The binder covers a patch of a NUDIX domain-containing protein that is built from several strands, parts of two helices and the loops around them. This surface offers exposed backbone for hydrogen bonds, hydrophobic side chains to lean against, and charges of both signs. Every structure and binding effect described here is a computational prediction rather than a measurement.

The target's sequence: MDVASQSRERVADRIQHLEDTYGSFPINQSTLSVPESGYERAVERCENGIADVYVEARNGDDEVLLVRSDDAWEIPRGQATGDESLEAGAKRKLKQMSGVDCEIEGIHQVTILGVRNEDGADEPVYRLLVVFLARCKTPDTANAEAIEWVSSVPDQARP

The starting binder, a minibinder of 87 residues: NRIIINIDDDDVKAEKYDSDSSESNYKNVAGGKRLKYSDFSEKLKSLIKEYQKAAFEYLFGKKKGEAYKKLVSLSEKILEELEKFLQ

Here is the predicted structure of the unmutated complex.
């Protein structure tokens, strides 16, 4: 089974597990044409079973956690490996970036991301981008410069 | 403020977040009409190509803020051209 077929099968399996756990949620599909080097990186990520995970984590005041990237604030993000659940990956990355423990409560959105080689006839490879909804279990943290709590999520903060 | 554009072969889906509380979800900009990429003007096709590049940089690039600004600008231009196309 080639990587494109494996990636489609993994996406279907992961979506089925998410539906079994969380019920209905919005699913978007997007395919991007990229230069060959970007496609090769996408193939490698699919070979390793990578999914992109994001966490919209809320505290007791219903504020959402944002973390600082180079030039923007965004909800915490990372990559779940093929040998862990998407939830485990999401919790791990949230903890690494913010010190916050959480409980996953649902899904804001799932995107099926396809990547195709703009310079060739290769089949697209696919992976998931999942935005989880989570409730913070940890009291407010002291990592003030790298994190911020906001009353509403700016559009630029989500994928 | 931005839209989300998906192109699958010749099919195009454009969605915008509906901030009104009654539905709270993304809504199809074309109101259920089928959009075919092959029917679009060259101007609209060019804008959508630029959108795809900006979307990739937004998801995976290092300068997400710059990419986001470009996505918003392109979204506005694409919506304008789509409105003309749909009339």

At the outset, the binder's first strand lies against the target's S30 and T31. Its first helix sets F56, L59 and F60 against target residues that include L32, V34, L113 and P159, while its second helix meets the target's D71, E74 and D155. Each trial is made on the working design, the best so far, and compared with it.

Trial 1 changes K to A at position 64, in the binder's second helix, and the modelled interaction gets much weaker. The lysine forms a salt bridge with the target's E74, and its backbone hydrogen-bonds to D71. Alanine cannot supply the charge, and the variant has no reliable placement on the target. The salt bridge probably outweighs any repulsion from the target's nearby R77.

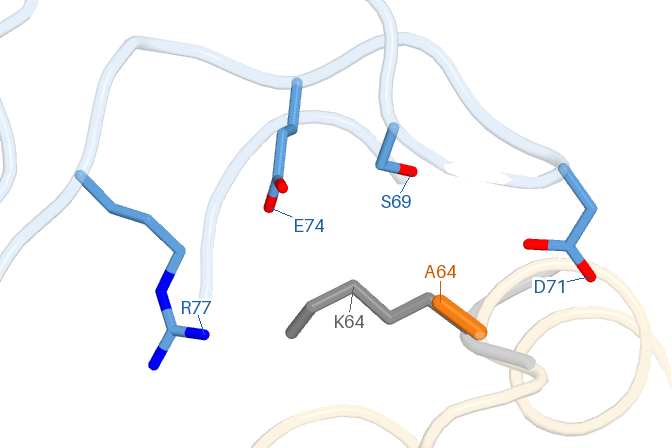
K to A at position 64 near the target's D71, E74 and R77, with the old side chain gray, the new one orange and target residues blue. Dashes in these pictures mark polar contacts in a single prediction; some don't hold up in repeat predictions, and the text doesn't count them.

Trial 2 puts Y in place of I at position 5, in the first strand. Predicted affinity is far lower. The isoleucine only grazes the target's S30, and the tyrosine variant's position is uncertain, so the contacts do not explain a loss this large.

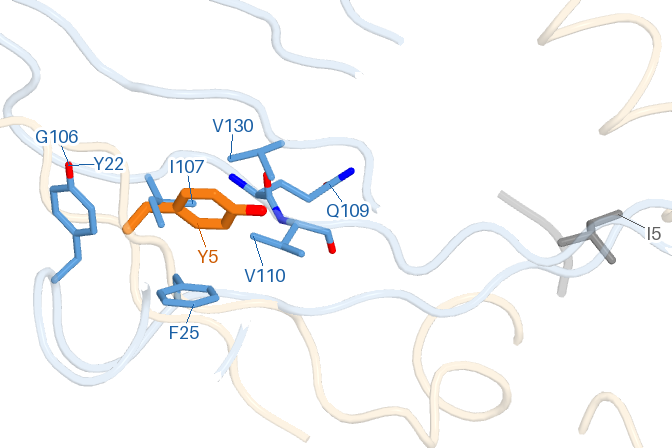
I to Y at position 5, overlaid on the earlier pose, with the target's Y22, F25, I107 and Q109.

Trial 3 combines L to I at position 59, K to M at position 62 and G to D at position 65, and ranks lower. Binder L59 rests on the target's P159, K62 skims D70 and D71, and the backbone of G65 bonds to D71. No dependable complex emerges. An aspartate beside D71 could be repelled, but the three effects cannot be separated.

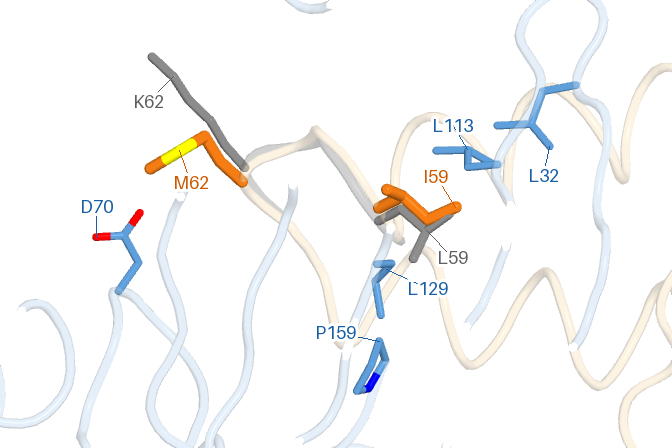
L to I at position 59 and K to M at position 62, with the target's L32, D70, L113, L129 and P159.

In trial 4, Q to V at position 52 is predicted to destabilize the complex severely. This glutamine in the first helix has only marginal contact with the target's T31 and L32. Valine is shorter, cannot hydrogen-bond through its side chain and suits helices less well. Any of these might matter, but with the variant's pose unresolved the cause stays open.

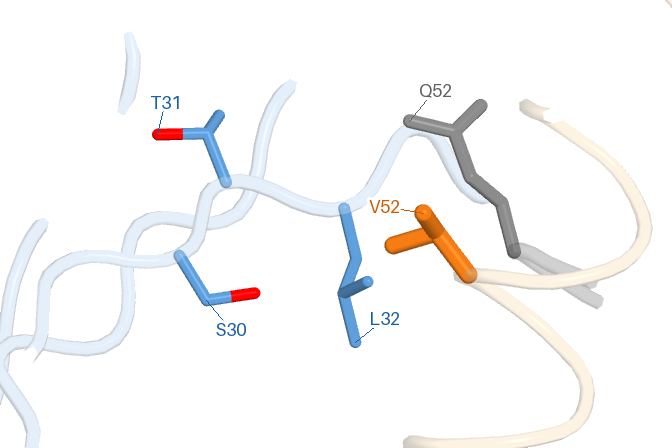
Q to V at position 52 beside the target's S30, T31 and L32.

Trial 5, Y to K at position 68, is predicted to diminish binding sharply. The tyrosine hydrogen-bonds to the target's D155 and lies against both D155 and Q156. Lysine might seem a natural partner for an aspartate, yet the model cannot place this variant with confidence. A flexible charged chain appears to be a poor substitute for the ring and its hydroxyl.

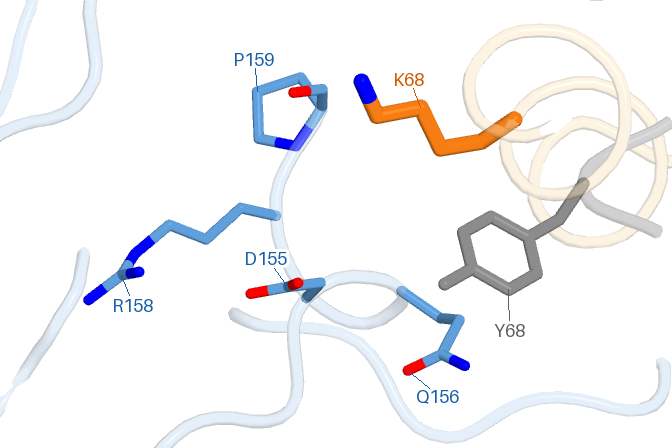
Y to K at position 68 among the target's D155, Q156, R158 and P159.

Trial 6 changes G to W at position 65, and predicted affinity is about the same. The glycine's backbone bonds to the target's D71, whereas the tryptophan sits against Y54, E74 and I75, with the binder in a different pose. The large ring seems to trade one arrangement for another without net gain, and the working design keeps its glycine.

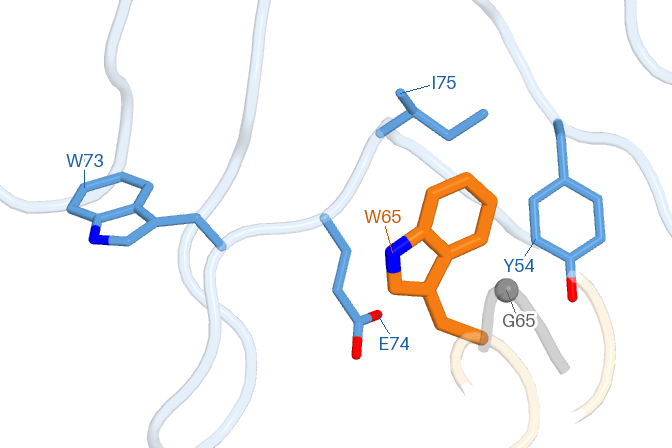
G to W at position 65, with the old binder overlaid on the new pose, near the target's Y54, W73, E74 and I75.

With I to Q at position 5 in trial 7, the modelled interaction gets weaker. The isoleucine's slight touch on the target's S30 again explains little, and the variant has no trustworthy pose. Since both an aromatic and a polar replacement lose ground, isoleucine may help support the binder's own fold.

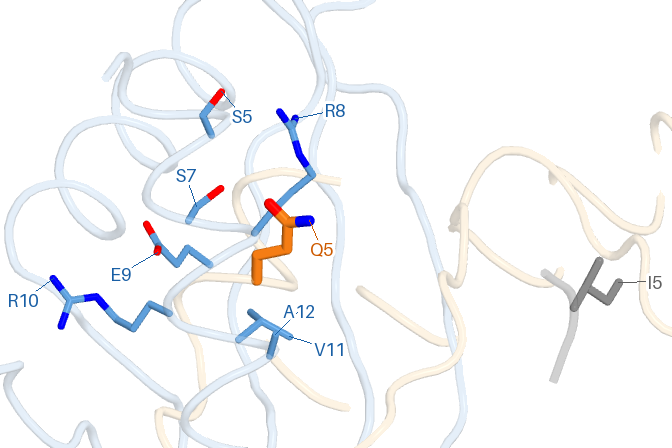
I to Q at position 5, overlaid on the earlier pose, with target residues including S7, R8, E9 and R10.

Trial 8 tries F to I at position 56, which ranks lower. The phenylalanine projects from the first helix onto the target's L32 and V34. Isoleucine is also hydrophobic, but smaller and branched close to the backbone, and its variant is not placed reliably. Hydrophobicity alone does not seem to be enough here.

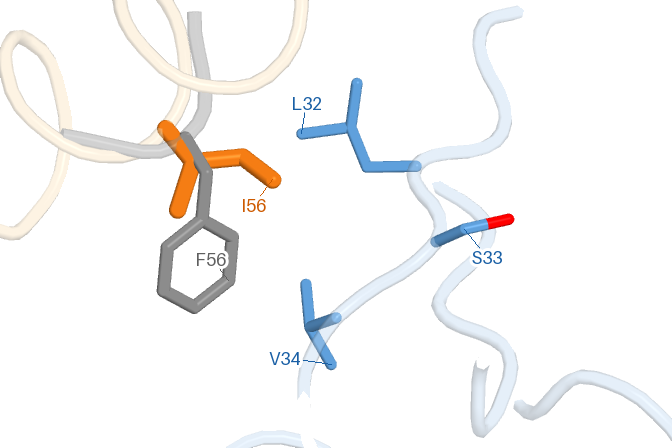
F to I at position 56 facing the target's L32, S33 and V34.

Trial 9 makes three substitutions: R to K at position 2, L to Q at position 59 and E to A at position 66. Predicted affinity is much lower. Binder R2 forms a salt bridge with the target's D155 and bonds to the backbone of P159, L59 leans on that proline, and the backbone of E66 bonds to D71. The variant's arrangement is uncertain. Lysine's fewer hydrogen-bond donors or glutamine's polarity could be costly, though no substitution is tested alone.

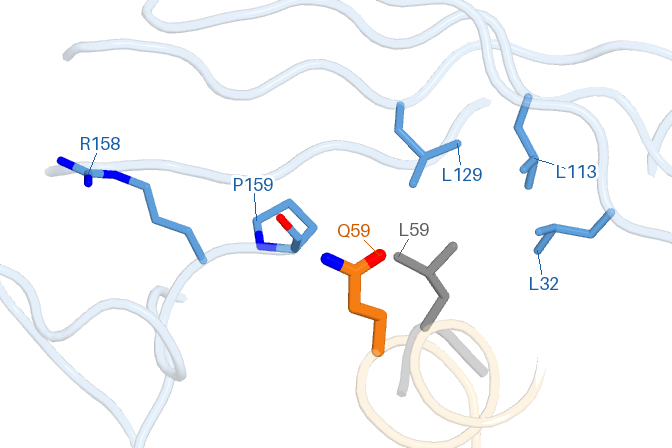
L to Q at position 59 with the target's L32, L113, L129, R158 and P159.

In trial 10, F to W at position 56 is predicted to diminish binding. Tryptophan offers a larger aromatic surface to the target's L32 and V34, but yields no convincing complex. Together with the isoleucine result, this suggests a site that is particular about size and shape.

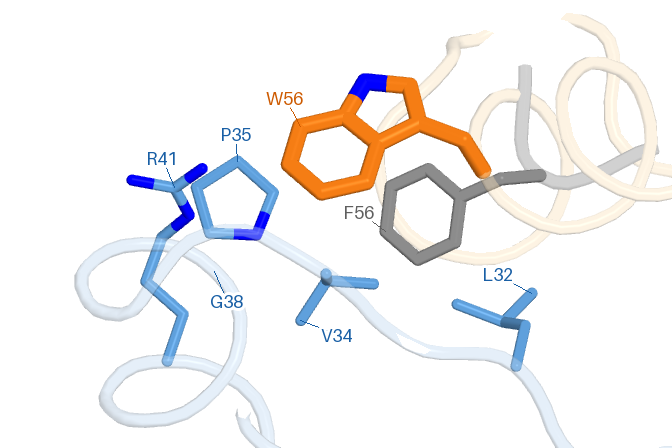
F to W at position 56 near the target's L32, V34, P35, G38 and R41.

Trial 11 joins A to V at position 55, F to L at position 56 and K to A at position 63, and the modelled interaction gets far weaker. Binder A55 just reaches the target's L32, K63 brushes D71, and F56 covers L32 and V34. The new pose is unsettled. The result fits a preference for phenylalanine at 56, but either of the other substitutions could contribute.

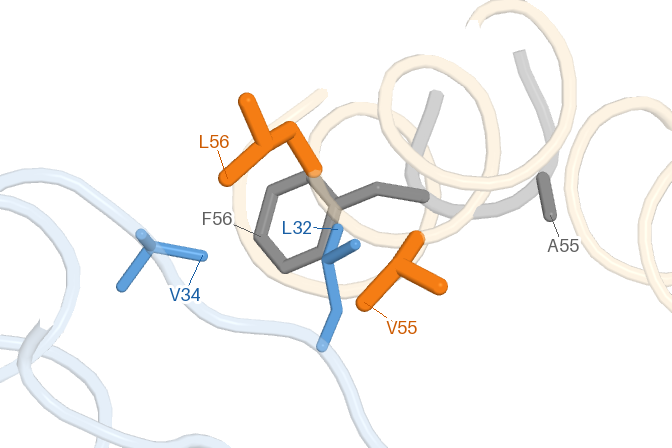
F to L at position 56 and A to V at position 55 against the target's L32 and V34.

Trial 12 changes K to N at position 63, in the loop between the binder's helices, and ranks far lower. The lysine makes little direct contact with the target's D71, and the variant cannot be positioned with any certainty. Charges act at a distance, so attraction to the acidic D70 and D71 may be what is lost; the contacts alone do not account for the drop.

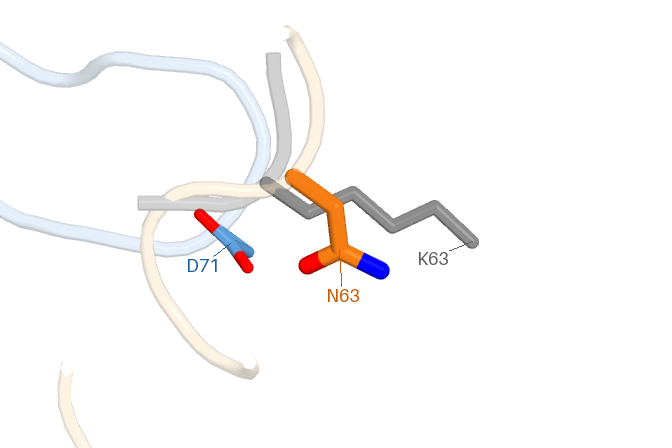
K to N at position 63 beside the target's D71.

In trial 13, A to Y at position 55 is predicted to boost binding greatly. Where alanine hardly reaches the target's L32, the tyrosine ring settles against it, plausibly filling spare room beside a hydrophobic side chain. Elsewhere, the backbone of binder I7 gains hydrogen bonds to the target's S30 and T31, and binder R2 gains one to the backbone of D155, while binder N6 loses its bond to T31. Some of the benefit may therefore come from better seating of the first strand. Y55 is carried into the working design.

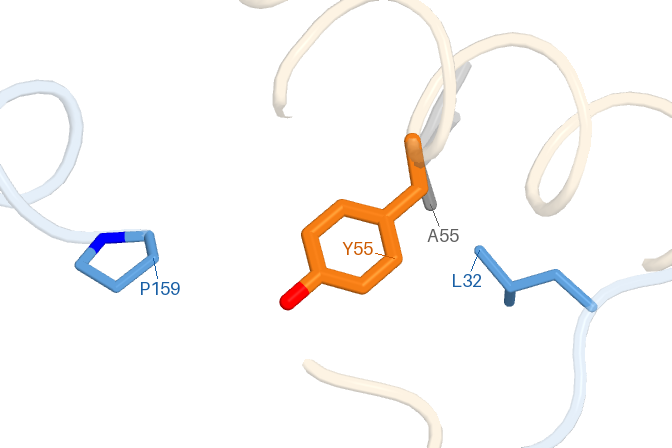
A to Y at position 55 with the target's L32 and P159.

Trial 14 brings together N to S at position 6, I to L at position 7 and K to R at position 64. Predicted affinity is higher. Serine keeps the contact with the target's S30 and adds a hydrogen bond to the backbone of T31. Leucine preserves the backbone pairing with T31, exchanges a bond to S30 for one to S33, and rests against S33. Arginine retains the salt bridge with E74 and now also lies along R77, despite their like charges.

Other contacts shift too. Binder D8 moves from the target's Q29 to T31 and forms a salt bridge with R116, and binder K13 bonds to the backbone of Q29. Hydrogen bonds from binder R2 to R158 and from binder Y26 to D155 disappear. The strand seems to fit more closely, but the credit belongs to the set, and all three substitutions are carried forward.

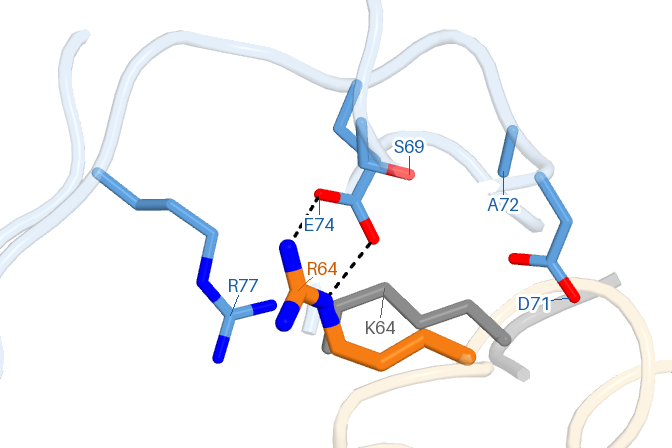
K to R at position 64 near the target's S69, D71, A72, E74 and R77.

With L to W at position 7 in trial 15, the modelled interaction gets weaker. Tryptophan contacts the target's S30 and L32 and bonds to S30 through its backbone, but gives up leucine's links to T31 and S33. Binder S6 and D8 also lose their hold on S30 and T31. Binder N1 and R2 gain contacts around D155 and R158, which apparently do not make up for a bulky ring disturbing the strand pairing.

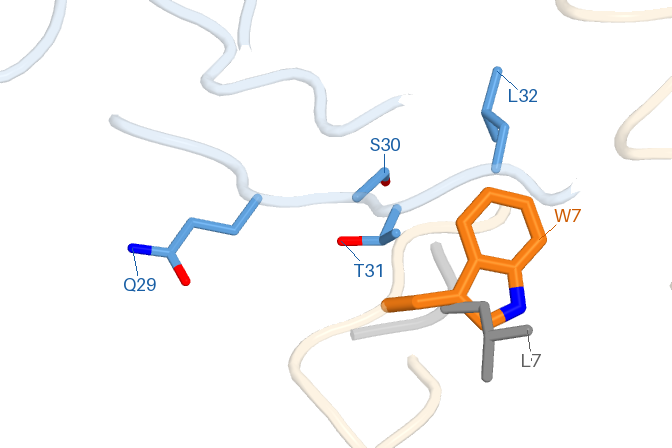
L to W at position 7, with the old binder overlaid on the new pose, along the target's Q29, S30, T31 and L32.

Trial 16 reverses a charge with D to R at position 9, and the design ranks about level. This loop aspartate scarcely meets the target's R116; arginine lies against it, bringing like charges together. Binder F60 gains contact with R127, while R2 loses its salt bridge with D155 and F56 leaves R41 and A42. Gains and losses may cancel, and D9 stays.

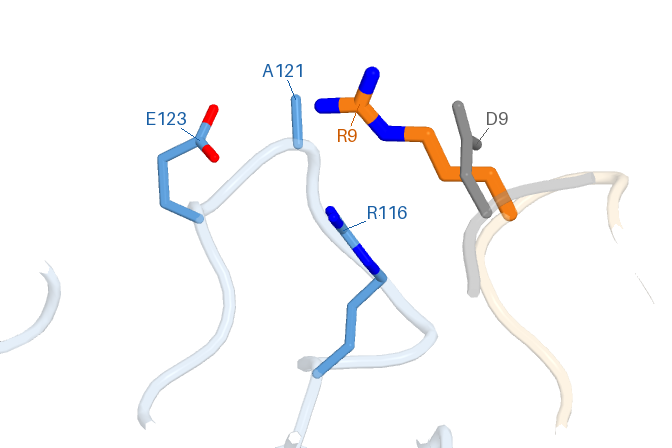
D to R at position 9 with the target's R116, A121 and E123.

Trial 17 combines N to H at position 1, F to Q at position 60 and E to R at position 66, and is predicted to destabilize the complex strongly. Binder N1 only grazes the target's D155, F60 presses on R45 and L113, and E66 bonds to D71 through its backbone despite sharing its charge. The variant has no well-defined pose. Losing the F60 ring is a plausible cause, though the trial does not isolate it.

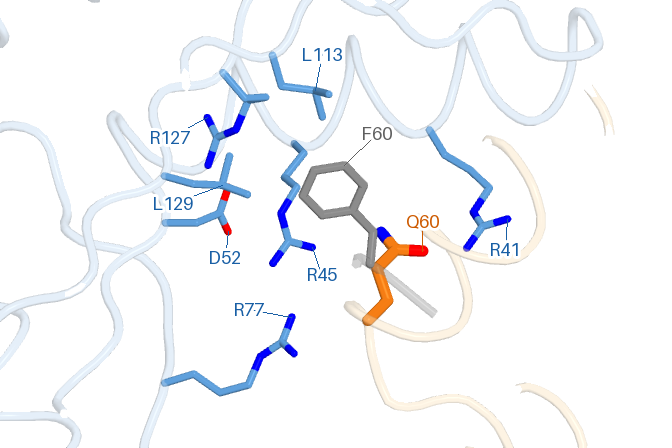
F to Q at position 60 among the target's R41, R45, R77, L113 and R127.

The best design is the one from trial 14, with S6, L7, Y55 and R64. It ranks far higher than the start, and its interface is predicted with confidence.

Its sequence: NRIIISLDDDDVKAEKYDSDSSESNYKNVAGGKRLKYSDFSEKLKSLIKEYQKAYFEYLFGKKRGEAYKKLVSLSEKILEELEKFLQ

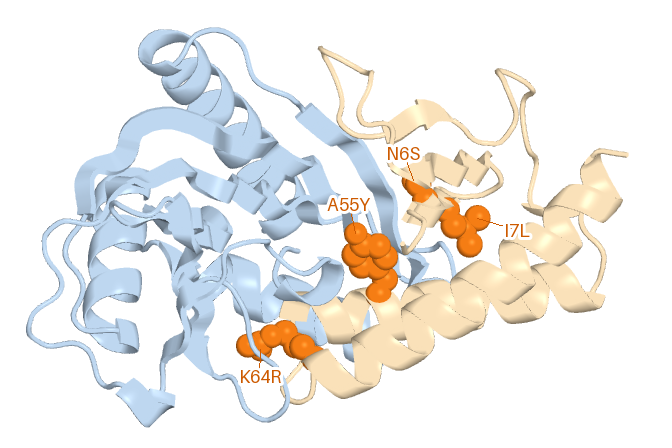
The final complex, with the target pale blue, the binder pale orange and the side chains that differ from the start as orange spheres.

For this target, the predictions favor a hydrophobic face on the binder's first helix. Tyrosine at 55, against the target's L32, is the clearest gain. Position 56 prefers phenylalanine, which in the final model reaches L32, V34, G38, R41, A42 and V115. Leucine at 59 and phenylalanine at 60 cover the target's L113, although their replacements appear only in combinations.

Along the target's strand from S30 to S33, the predictions favor backbone hydrogen bonds with modest side chains, such as serine at 6 and leucine at 7, followed by D8 pairing with the target's R116. Around the edges, they favor a long positive side chain at 64 for the target's E74, lysine at 63 near D71, and tyrosine at 68 for D155, which binder R2 also engages.

The substitutions to avoid, by these predictions, are a bulky ring at 7, isoleucine or tryptophan at 56, lysine at 68, and loss of the positive charge at 63 or 64. I5 and Q52 are also best kept, since replacing them lowers predicted affinity even though they make little contact in the starting model.